Q: What is the starting design, and how does it sit on its target?

A: It is an antibody Fv against a putative chaperone protein from Escherichia coli. The structures here, and every verdict on whether an edit strengthens, weakens or maintains binding, come from computation rather than measurement.

Q: These are the sequences.

Target: MGQGDAMYELGKYYLTNNDDPENNAEAIQWLTGAAQRGRIEAIFLLAEMYLYGTKDIAKDENHALHWYEKATRLGSTEAQHQTAAMYAQGTGTKIDNKQAWMWLTIAGNNNPWIEKDALRCLMSEQDIQDAEQTAANCKRLLRI

Starting design: VH: EVQLVESGGGLVQPKGSLKLSCAASGFTFKTDWMNWVRQAPGKGLEWVARIQNLQNLAVTYYADSVKDRFTISRDDSQSMLYLQMNNLKTEDTAMYYCVRVYPDYWGQGTSVTVSS VL: DIQMTQSPASLSASVGETVTITCRASGNVYYRFAWFQQKQGKSPQLLVYNILILADGVPSRFSGSGSGTQYSLKINSLQPEDFGSYYCQHYNFKPLTFGGGTKLEIK

Backbone model:
């Protein structure tokens, strides 16, 4: 079992054994370590906890976006859709329709949270061209 | 404290109409996607409709069973969700819940009975 | 759309027993999977979200698990207040869908 895998299993253990208030802080610590090592499941759990908050984590949409962007760059299609939605909505960031368009282009136009055609109504043709060029460059550089 | 309070249910005859309301409080309503879910007496839960936030142009989705008869809408300035139900059928008889997805919050429901 | 196949449809157990309810999704729900308890005459109440995280106030005798398309809710040492109906639900990007429910009755 790799170090990131062991950290993820420890984080899950503390999340599911939350009788002790300190267990949630312990879970966050282990999940953060696994997420830093690129364990996708840990990134998602941690990002979701920041996105909506828990009794022990204050809602922090910017921090959630940080983690979703890490999974996005690792090639997670769901994270790419989530990141696109966050940029289109201004969740954890200023609204950035070009970033939203870029990630929808990479992930595919089946995001149930936003529609590419709806975004087109909010963008100039130049914005679309810029975002398409950035998407092509990102695919090449990240080999995704 | 998150609260969702449904109203507007009642007894109506087939082919009649009703408009359900849901008053939301305790969260930033305008950024959330909202849903209606129903439960027929003695039956399971059935999703009815969803409306996305205004930044996503308030796109709507409907279950096939209610498409073209029901209209979901929202008023972000008043934190209100609506369900306009037209051409009602007896199979629309159910408890109707206003639902915010994640962390999944449900109202107490409003009862709709469609009967001759 | 993602279909949720929940089993069993009904279950009888005694106080103190351990039970497991399962749910199969027809596609990947990407960690957005929840379990709900519904007492007669009440709205559904969240028990577990994101597969394994207990909602506030839910006792640790409840636990969720699963991955991919297979998910389980385990209730250890059943208490009288645990009897009622249980539903699985996904809330991934697709329209919401629910399992058919499991009625947990006292033996």
């Amino acid at each position: 079992m790799g170090q990131g895998d062991a950290m993820y299993e420890l984080g899950k253990y503390y999340l599911t054994n939350n009788d002790d208030p300190e267990n949630n802080a312990e879970a966050i610590q282990w999940l953060t370590g696994a997420a830093q090592r690129g364990r996708i499941e840990a990134i998602f759990l941690l990002a979701e906890m920041y996105l909506y908050g828990t009794k022990d984590i204050a809602k922090d949409e910017n921090h959630a976006l940080h983690w979703y962007e890490k999974a996005t760059r690792l090639g997670s299609t769901e994270a790419q859709h989530q990141t696109a939605a966050m940029y289109a909505q201004g969740t954890g960031t200023k609204i950035d329709n070009k970033q939203a368009w870029m990630w929808l282009t990479i992930a595919g136009n089946n995001n149930p949270w936003i529609e590419k055609d709806a975004l087109r109504c909010l963008m100039s043709e130049q914005d679309i061209q810029d975002a398409e060029q950035t998407a092509a460059n990102c695919k090449r550089l990240l080999r995704i | 404290e998150v609260q969702l309070v449904e109203s507007g249910g009642g007894l109506v005859q087939p082919k009649g109409s009703l408009k359900l309301s849901c008053a939301a409080s305790g969260f930033t309503f305008k950024t959330d996607w909202m849903n209606w879910v129903r439960q027929a007496p003695g039956k399971g839960l059935e999703w009815v409709a969803r409306i996305q936030n205004l930044q996503n142009l308030a796109v709507t989705y409907y279950a096939d069973s209610v498409k073209d008869r029901f209209t979901i809408s929202r008023d972000d300035s008043q934190s209100m969700l609506y369900l306009q139900m037209n051409n009602l059928k007896t199979e629309d008889t159910a408890m109707y819940y206003c639902v915010r997805v994640y962390p999944d919050y449900w109202g107490q429901g409003t009862s709709v009975t469609v009967s001759s | 759309d993602i279909q949720m196949t929940q089993s069993p449809a009904s279950l009888s157990a005694s106080v103190g027993e351990t039970v497991t309810i399962t749910c199969r999704a027809s596609g990947n729900v990407y960690y957005r999977f929840a379990w709900f308890q519904q007492k007669q005459g009440k709205s559904p109440q969240l028990l577990v979200y994101n597969i394994l995280i207990l909602a506030d106030g839910v006792p640790s005798r409840f636990s969720g698990s699963g991955s991919g398309t297979q998910y389980s809710l385990k209730i250890n040492s059943l208490q009288p207040e645990d009897f009622g109906s249980y539903y699985c639900q996904h809330y991934n990007f697709k329209p919401l869908t629910f399992g058919g429910g499991t009625k947990l009755e006292i033996k």

Which residues meet?

A: Numbering is sequential along each chain. Binder residues carry HC or LC, for heavy or light chain, and unprefixed residues are the target's. The LC loops lie across helices bearing Leu15, Phe44 and Glu48. HC Trp33 and LC Phe93 meet Trp113 in a target loop, while CDR-H2 reaches Ile95 and Ala118.

Q: What does LC Y30F/R32A do in the first round?

A: It is predicted to destabilize the complex severely. In CDR-L1, LC Tyr30 rests against Glu78, while LC Arg32 forms a salt bridge with Glu48, hydrogen-bonds to Gln82 and touches Trp113. The variant has no reliable pose. Alanine cannot supply arginine's charge or reach, a plausible cause, though the edits are not separated.

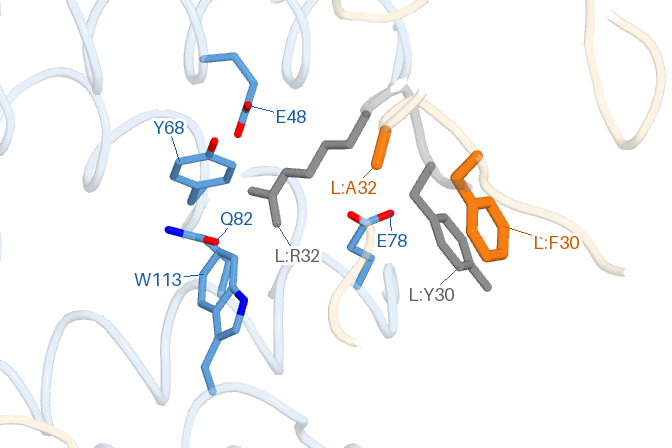
LC Y30F/R32A overlaid on the earlier pose near Glu48, Gln82 and Trp113, with old side chains gray, new ones orange and target residues blue. Throughout, dashed lines are the polar contacts of just the one model drawn; the description keeps to bonds found in a majority of the models.

Q: And HC W33F?

A: It is expected to make little difference and is not kept. The smaller ring in CDR-H1 still lies against Trp113 and also touches Gln89, so either aromatic seems adequate.

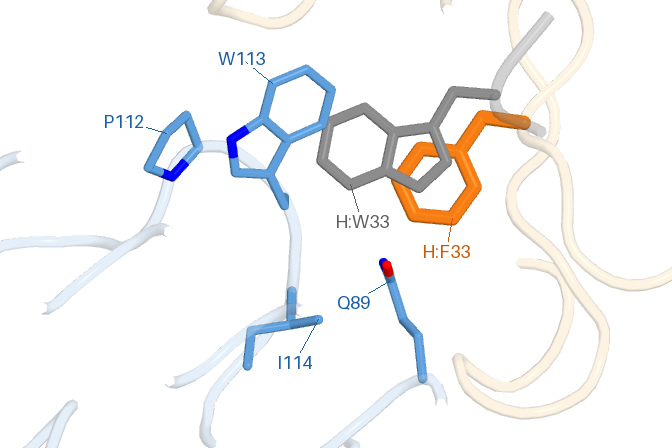
HC W33F beside Gln89 and Trp113.

Q: How does HC Y102W/LC L52I fare?

A: The pair underperforms in silico. Originally, HC Tyr102 in CDR-H3 contacts the target's Tyr52, and LC Leu52 in CDR-L2 covers Leu15 and Thr16. Both replacements stay hydrophobic but change shape. With the new pose uncertain, neither can be singled out.

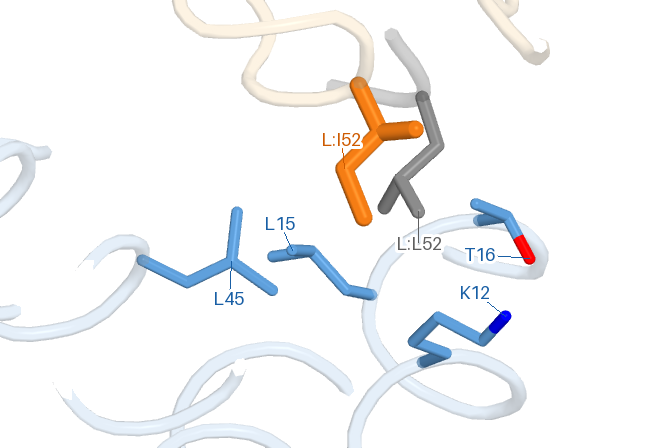
LC L52I near Leu15 and Thr16.

Q: What about HC Q52L/LC L52P?

A: This is far inferior by the score, with no dependable pose. HC Gln52 in CDR-H2 only grazes Trp113 beforehand. Proline may distort CDR-L2 and uncover Leu15, but the HC edit could also contribute.

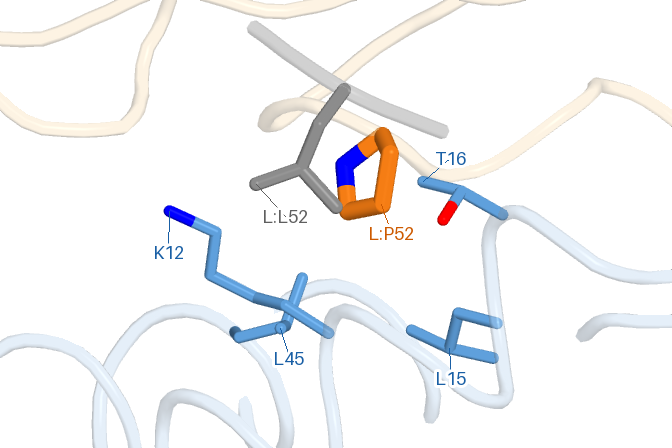
LC L52P near Leu15 and Thr16.

Q: And LC L52N alone?

A: It is expected to hurt badly. No trustworthy pose emerges, but asparagine is close to leucine in size, which suggests that a polar amide is a poor cover for Leu15.

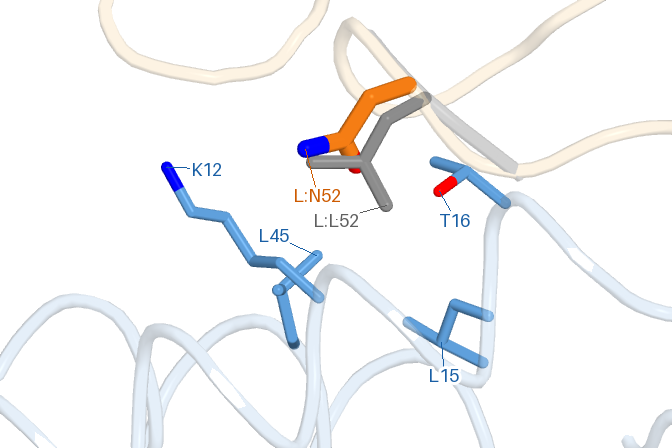
LC L52N placed on the earlier pose, by Leu15 and Thr16.

Q: What happens with LC R32M/L54G?

A: The variant underperforms heavily in silico, and its placement is unresolved. Methionine is long but cannot reproduce LC Arg32's bonds to Glu48 and Gln82. LC Leu54 merely brushes Asn18, yet glycine could loosen CDR-L2, so either edit may be responsible.

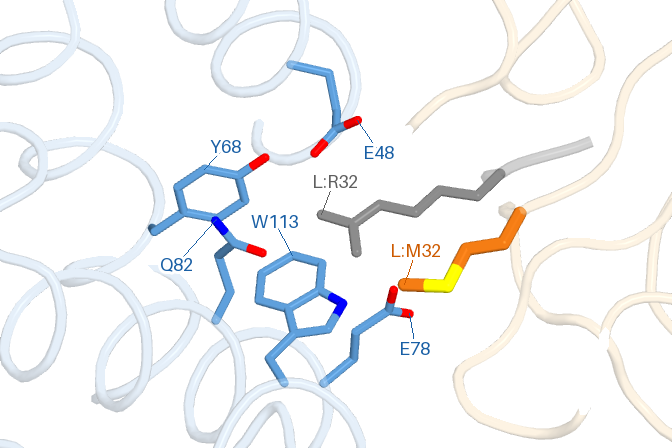
LC R32M superimposed on the earlier pose, near Glu48 and Gln82.

Q: And LC L54Y/F93L?

A: Together they are predicted to destabilize the complex. One enlarges a peripheral side chain near Asn18, and the other removes the CDR-L3 ring lying against Pro112 and Trp113. The pose is too uncertain for contacts to explain the loss.

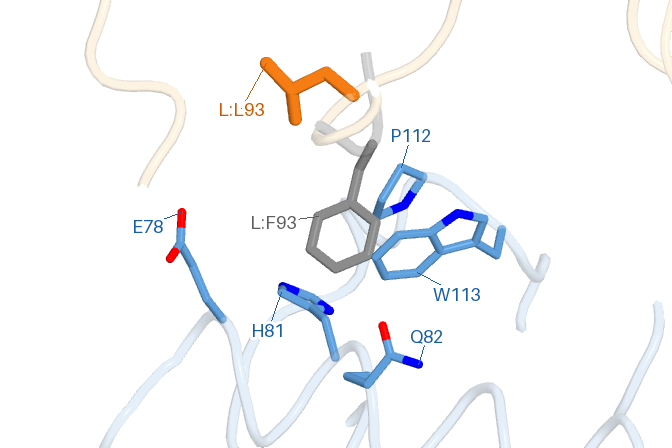
LC F93L near Pro112 and Trp113.

Q: How does LC L52R do?

A: It is much inferior by the score. There is no credible pose to inspect, but arginine would bring a charge to the hydrophobic Leu15 patch and near Lys12, which might repel it.

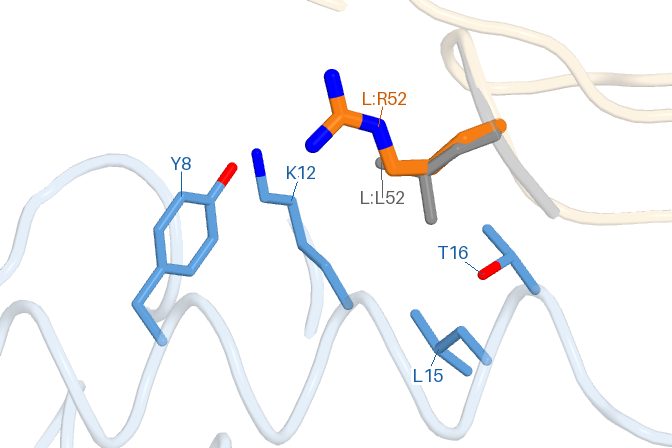
LC L52R laid onto the earlier pose, near Lys12 and Leu15.

Q: What does HC L57I do?

A: It strongly outperforms the start in silico and becomes the best design so far. This CDR-H2 side chain moves from Ala118 to Leu122. HC Leu54 gains contacts with Ala88, Ile114 and Ala118, while HC Pro103 leaves the target's Tyr52. Branching nearer the backbone may seat the loop better on this hydrophobic surface.

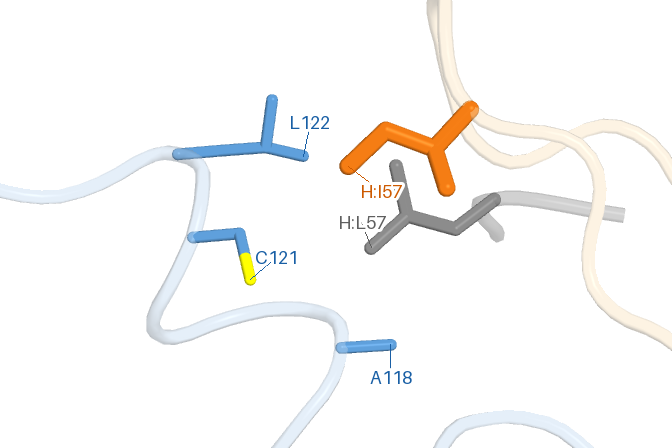
HC L57I beside Ala118 and Leu122.

Q: What about adding LC L52Y/N92Y?

A: The pair is expected to help, and both are carried forward. LC Leu52 by now touches Lys12, Leu15, Thr16 and Leu45, and tyrosine retains all but Thr16. In CDR-L3, LC Tyr92 preserves asparagine's hydrogen bond to Glu78 and adds packing against Glu78, Pro112 and Trp113. Elsewhere, LC Tyr49 bonds to the Gly53 backbone and HC Tyr61 to Glu115. Broader packing may explain the gain, but neither edit is isolated.

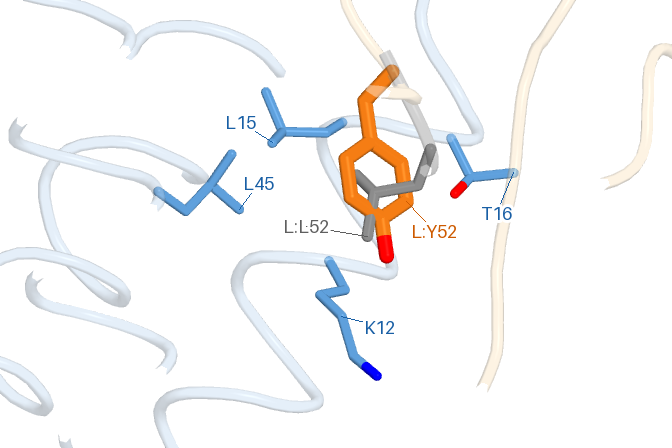
LC L52Y among Lys12, Leu15, Thr16 and Leu45.

Q: And LC I53T?

A: It underperforms the best design so far in silico and is dropped. LC Ile53 in CDR-L2 spans Leu15, Met49 and Thr54, whereas threonine reaches only Thr54. LC Asn50 also loses its hydrogen bond to Glu48. The smaller, more polar side chain probably leaves the hydrophobic patch poorly covered.

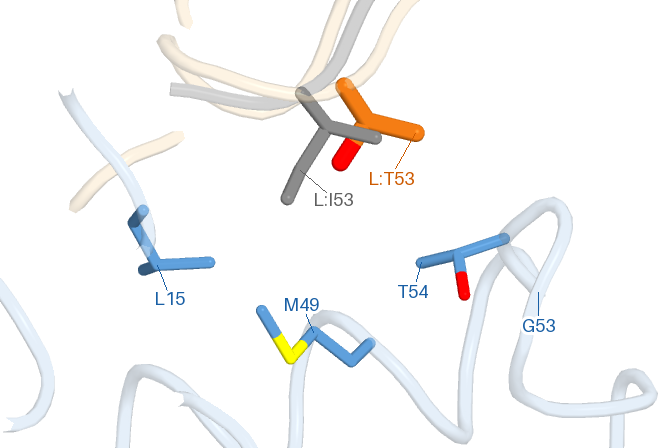
LC I53T near Leu15, Met49 and Thr54.

Q: What does LC Y31F do?

A: It is predicted to stabilize the complex, so it stays. Removing this CDR-L1 hydroxyl sacrifices hydrogen bonds to Tyr8 and the Glu41 backbone, but the ring remains on Phe44 and Leu45 and packs against Glu41. LC Arg32 gains a salt bridge with Glu78, while HC Leu54 loses Ile114. Nonpolar fit seems to matter more here than those hydrogen bonds.

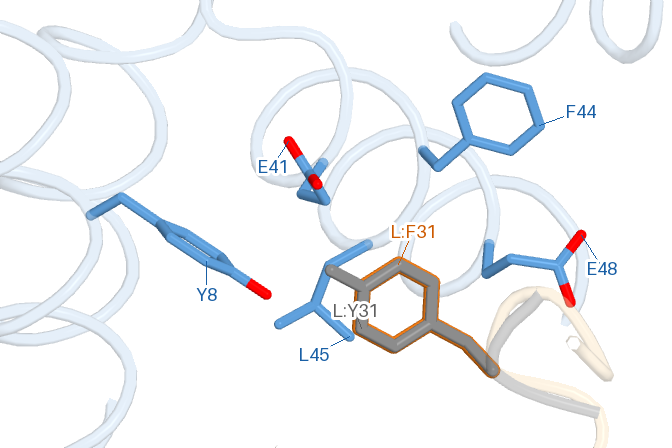
LC Y31F near Tyr8, Glu41, Phe44 and Leu45.

Q: How about LC Y30R/F31Y?

A: This is expected to hurt greatly and is discarded. LC Arg30 makes a salt bridge with Glu78 but gives up tyrosine's contact with Phe44. LC Tyr31 regains the bond to Tyr8 and loses Leu45. LC Arg32 also parts from Tyr68 and Glu78. The loss exceeds what undoing the previous round would suggest, so replacing the LC Tyr30 ring probably contributes.

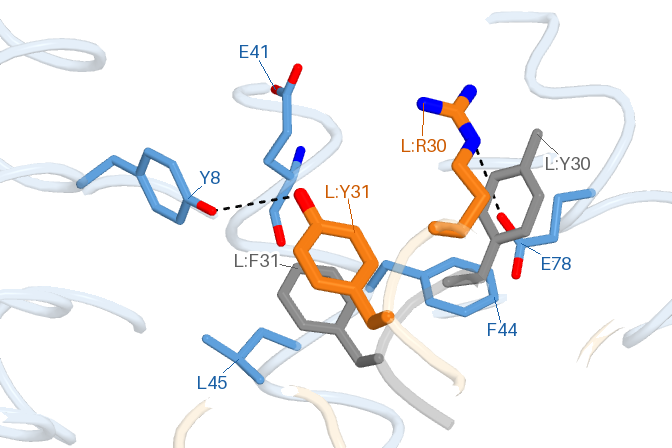
LC Y30R/F31Y near Tyr8, Phe44, Leu45 and Glu78.

Q: And HC V59Q/LC F93I?

A: The pair is superior by the score and becomes the best design so far. HC Gln59 in CDR-H2, like valine, only skims Glu115 and Ala118, and now Trp113 too. LC Ile93 keeps phenylalanine's contact with Pro112. LC Tyr92 gains a backbone hydrogen bond to Trp113 and HC Leu54 recovers Ile114, while LC Arg32 loses Tyr68, Glu78 and Trp113. These mixed changes do not clearly explain the gain or credit either edit.

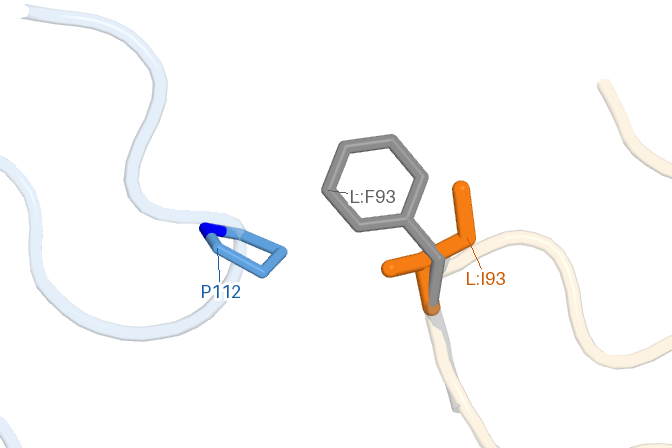
LC F93I beside Pro112.

Q: What happens with LC Y52D?

A: It is predicted to destabilize the complex markedly and is not kept. Aspartate forms a salt bridge with Lys12 but abandons Leu15 and Leu45. The pose shifts, taking LC Tyr30 off Phe44 and Glu78, and LC Phe31 off Glu41. Pairing the charges apparently cannot repay the lost hydrophobic packing.

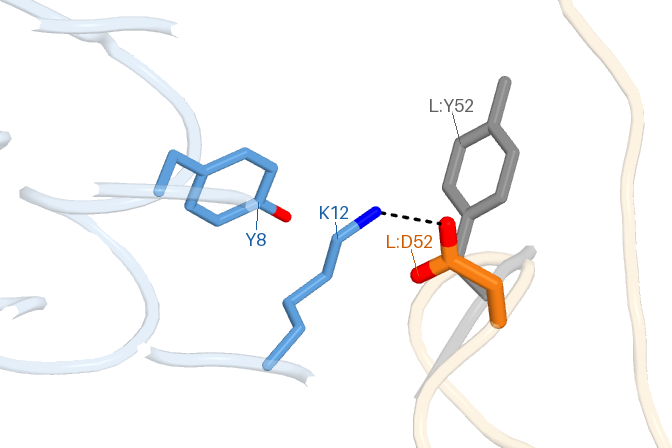
LC Y52D near Tyr8 and Lys12, with the old binder laid onto the new pose.

Q: Which design is best overall?

A: The one carrying HC L57I/V59Q and LC Y31F/L52Y/N92Y/F93I. It far outperforms the start in silico, with a confidently modelled interface.

Final design: VH: EVQLVESGGGLVQPKGSLKLSCAASGFTFKTDWMNWVRQAPGKGLEWVARIQNLQNIAQTYYADSVKDRFTISRDDSQSMLYLQMNNLKTEDTAMYYCVRVYPDYWGQGTSVTVSS VL: DIQMTQSPASLSASVGETVTITCRASGNVYFRFAWFQQKQGKSPQLLVYNIYILADGVPSRFSGSGSGTQYSLKINSLQPEDFGSYYCQHYYIKPLTFGGGTKLEIK

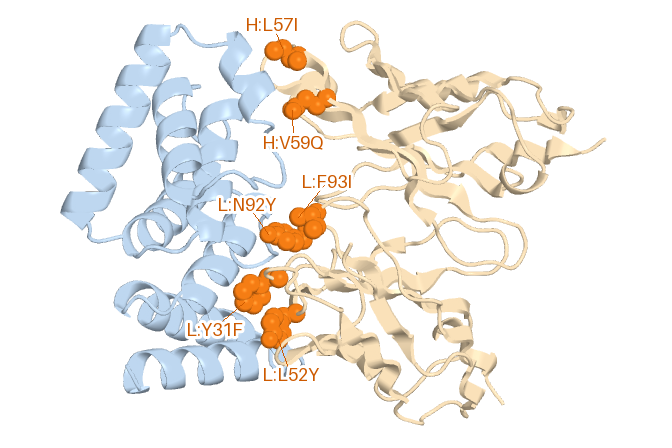
The whole final complex, with the target pale blue, the binder pale orange and side chains that differ from the start as orange spheres.

Q: What does this target want from a binder?

A: The predictions favor hydrophobic coverage of its helices. That means leucine or tyrosine at LC 52 and isoleucine at LC 53 over Leu15, and rings at LC 30 and 31 against Phe44, with phenylalanine preferred at 31. On the HC side, Ile57 and Leu54 cover the surface around Ala118 and Leu122.

Around Pro112 and Trp113, the favored design uses LC Tyr92, LC Ile93 and an aromatic at HC 33. Its polar anchors include LC Arg32 and Asn50 at Glu48, HC Gln55 at Asn97 and HC Tyr61 at Glu115. LC Arg32 looks worth keeping, although it is only ever replaced alongside another edit.

The predictions disfavor charged or small polar residues at LC 52, threonine at LC 53, and giving up hydrophobic packing for a new salt bridge.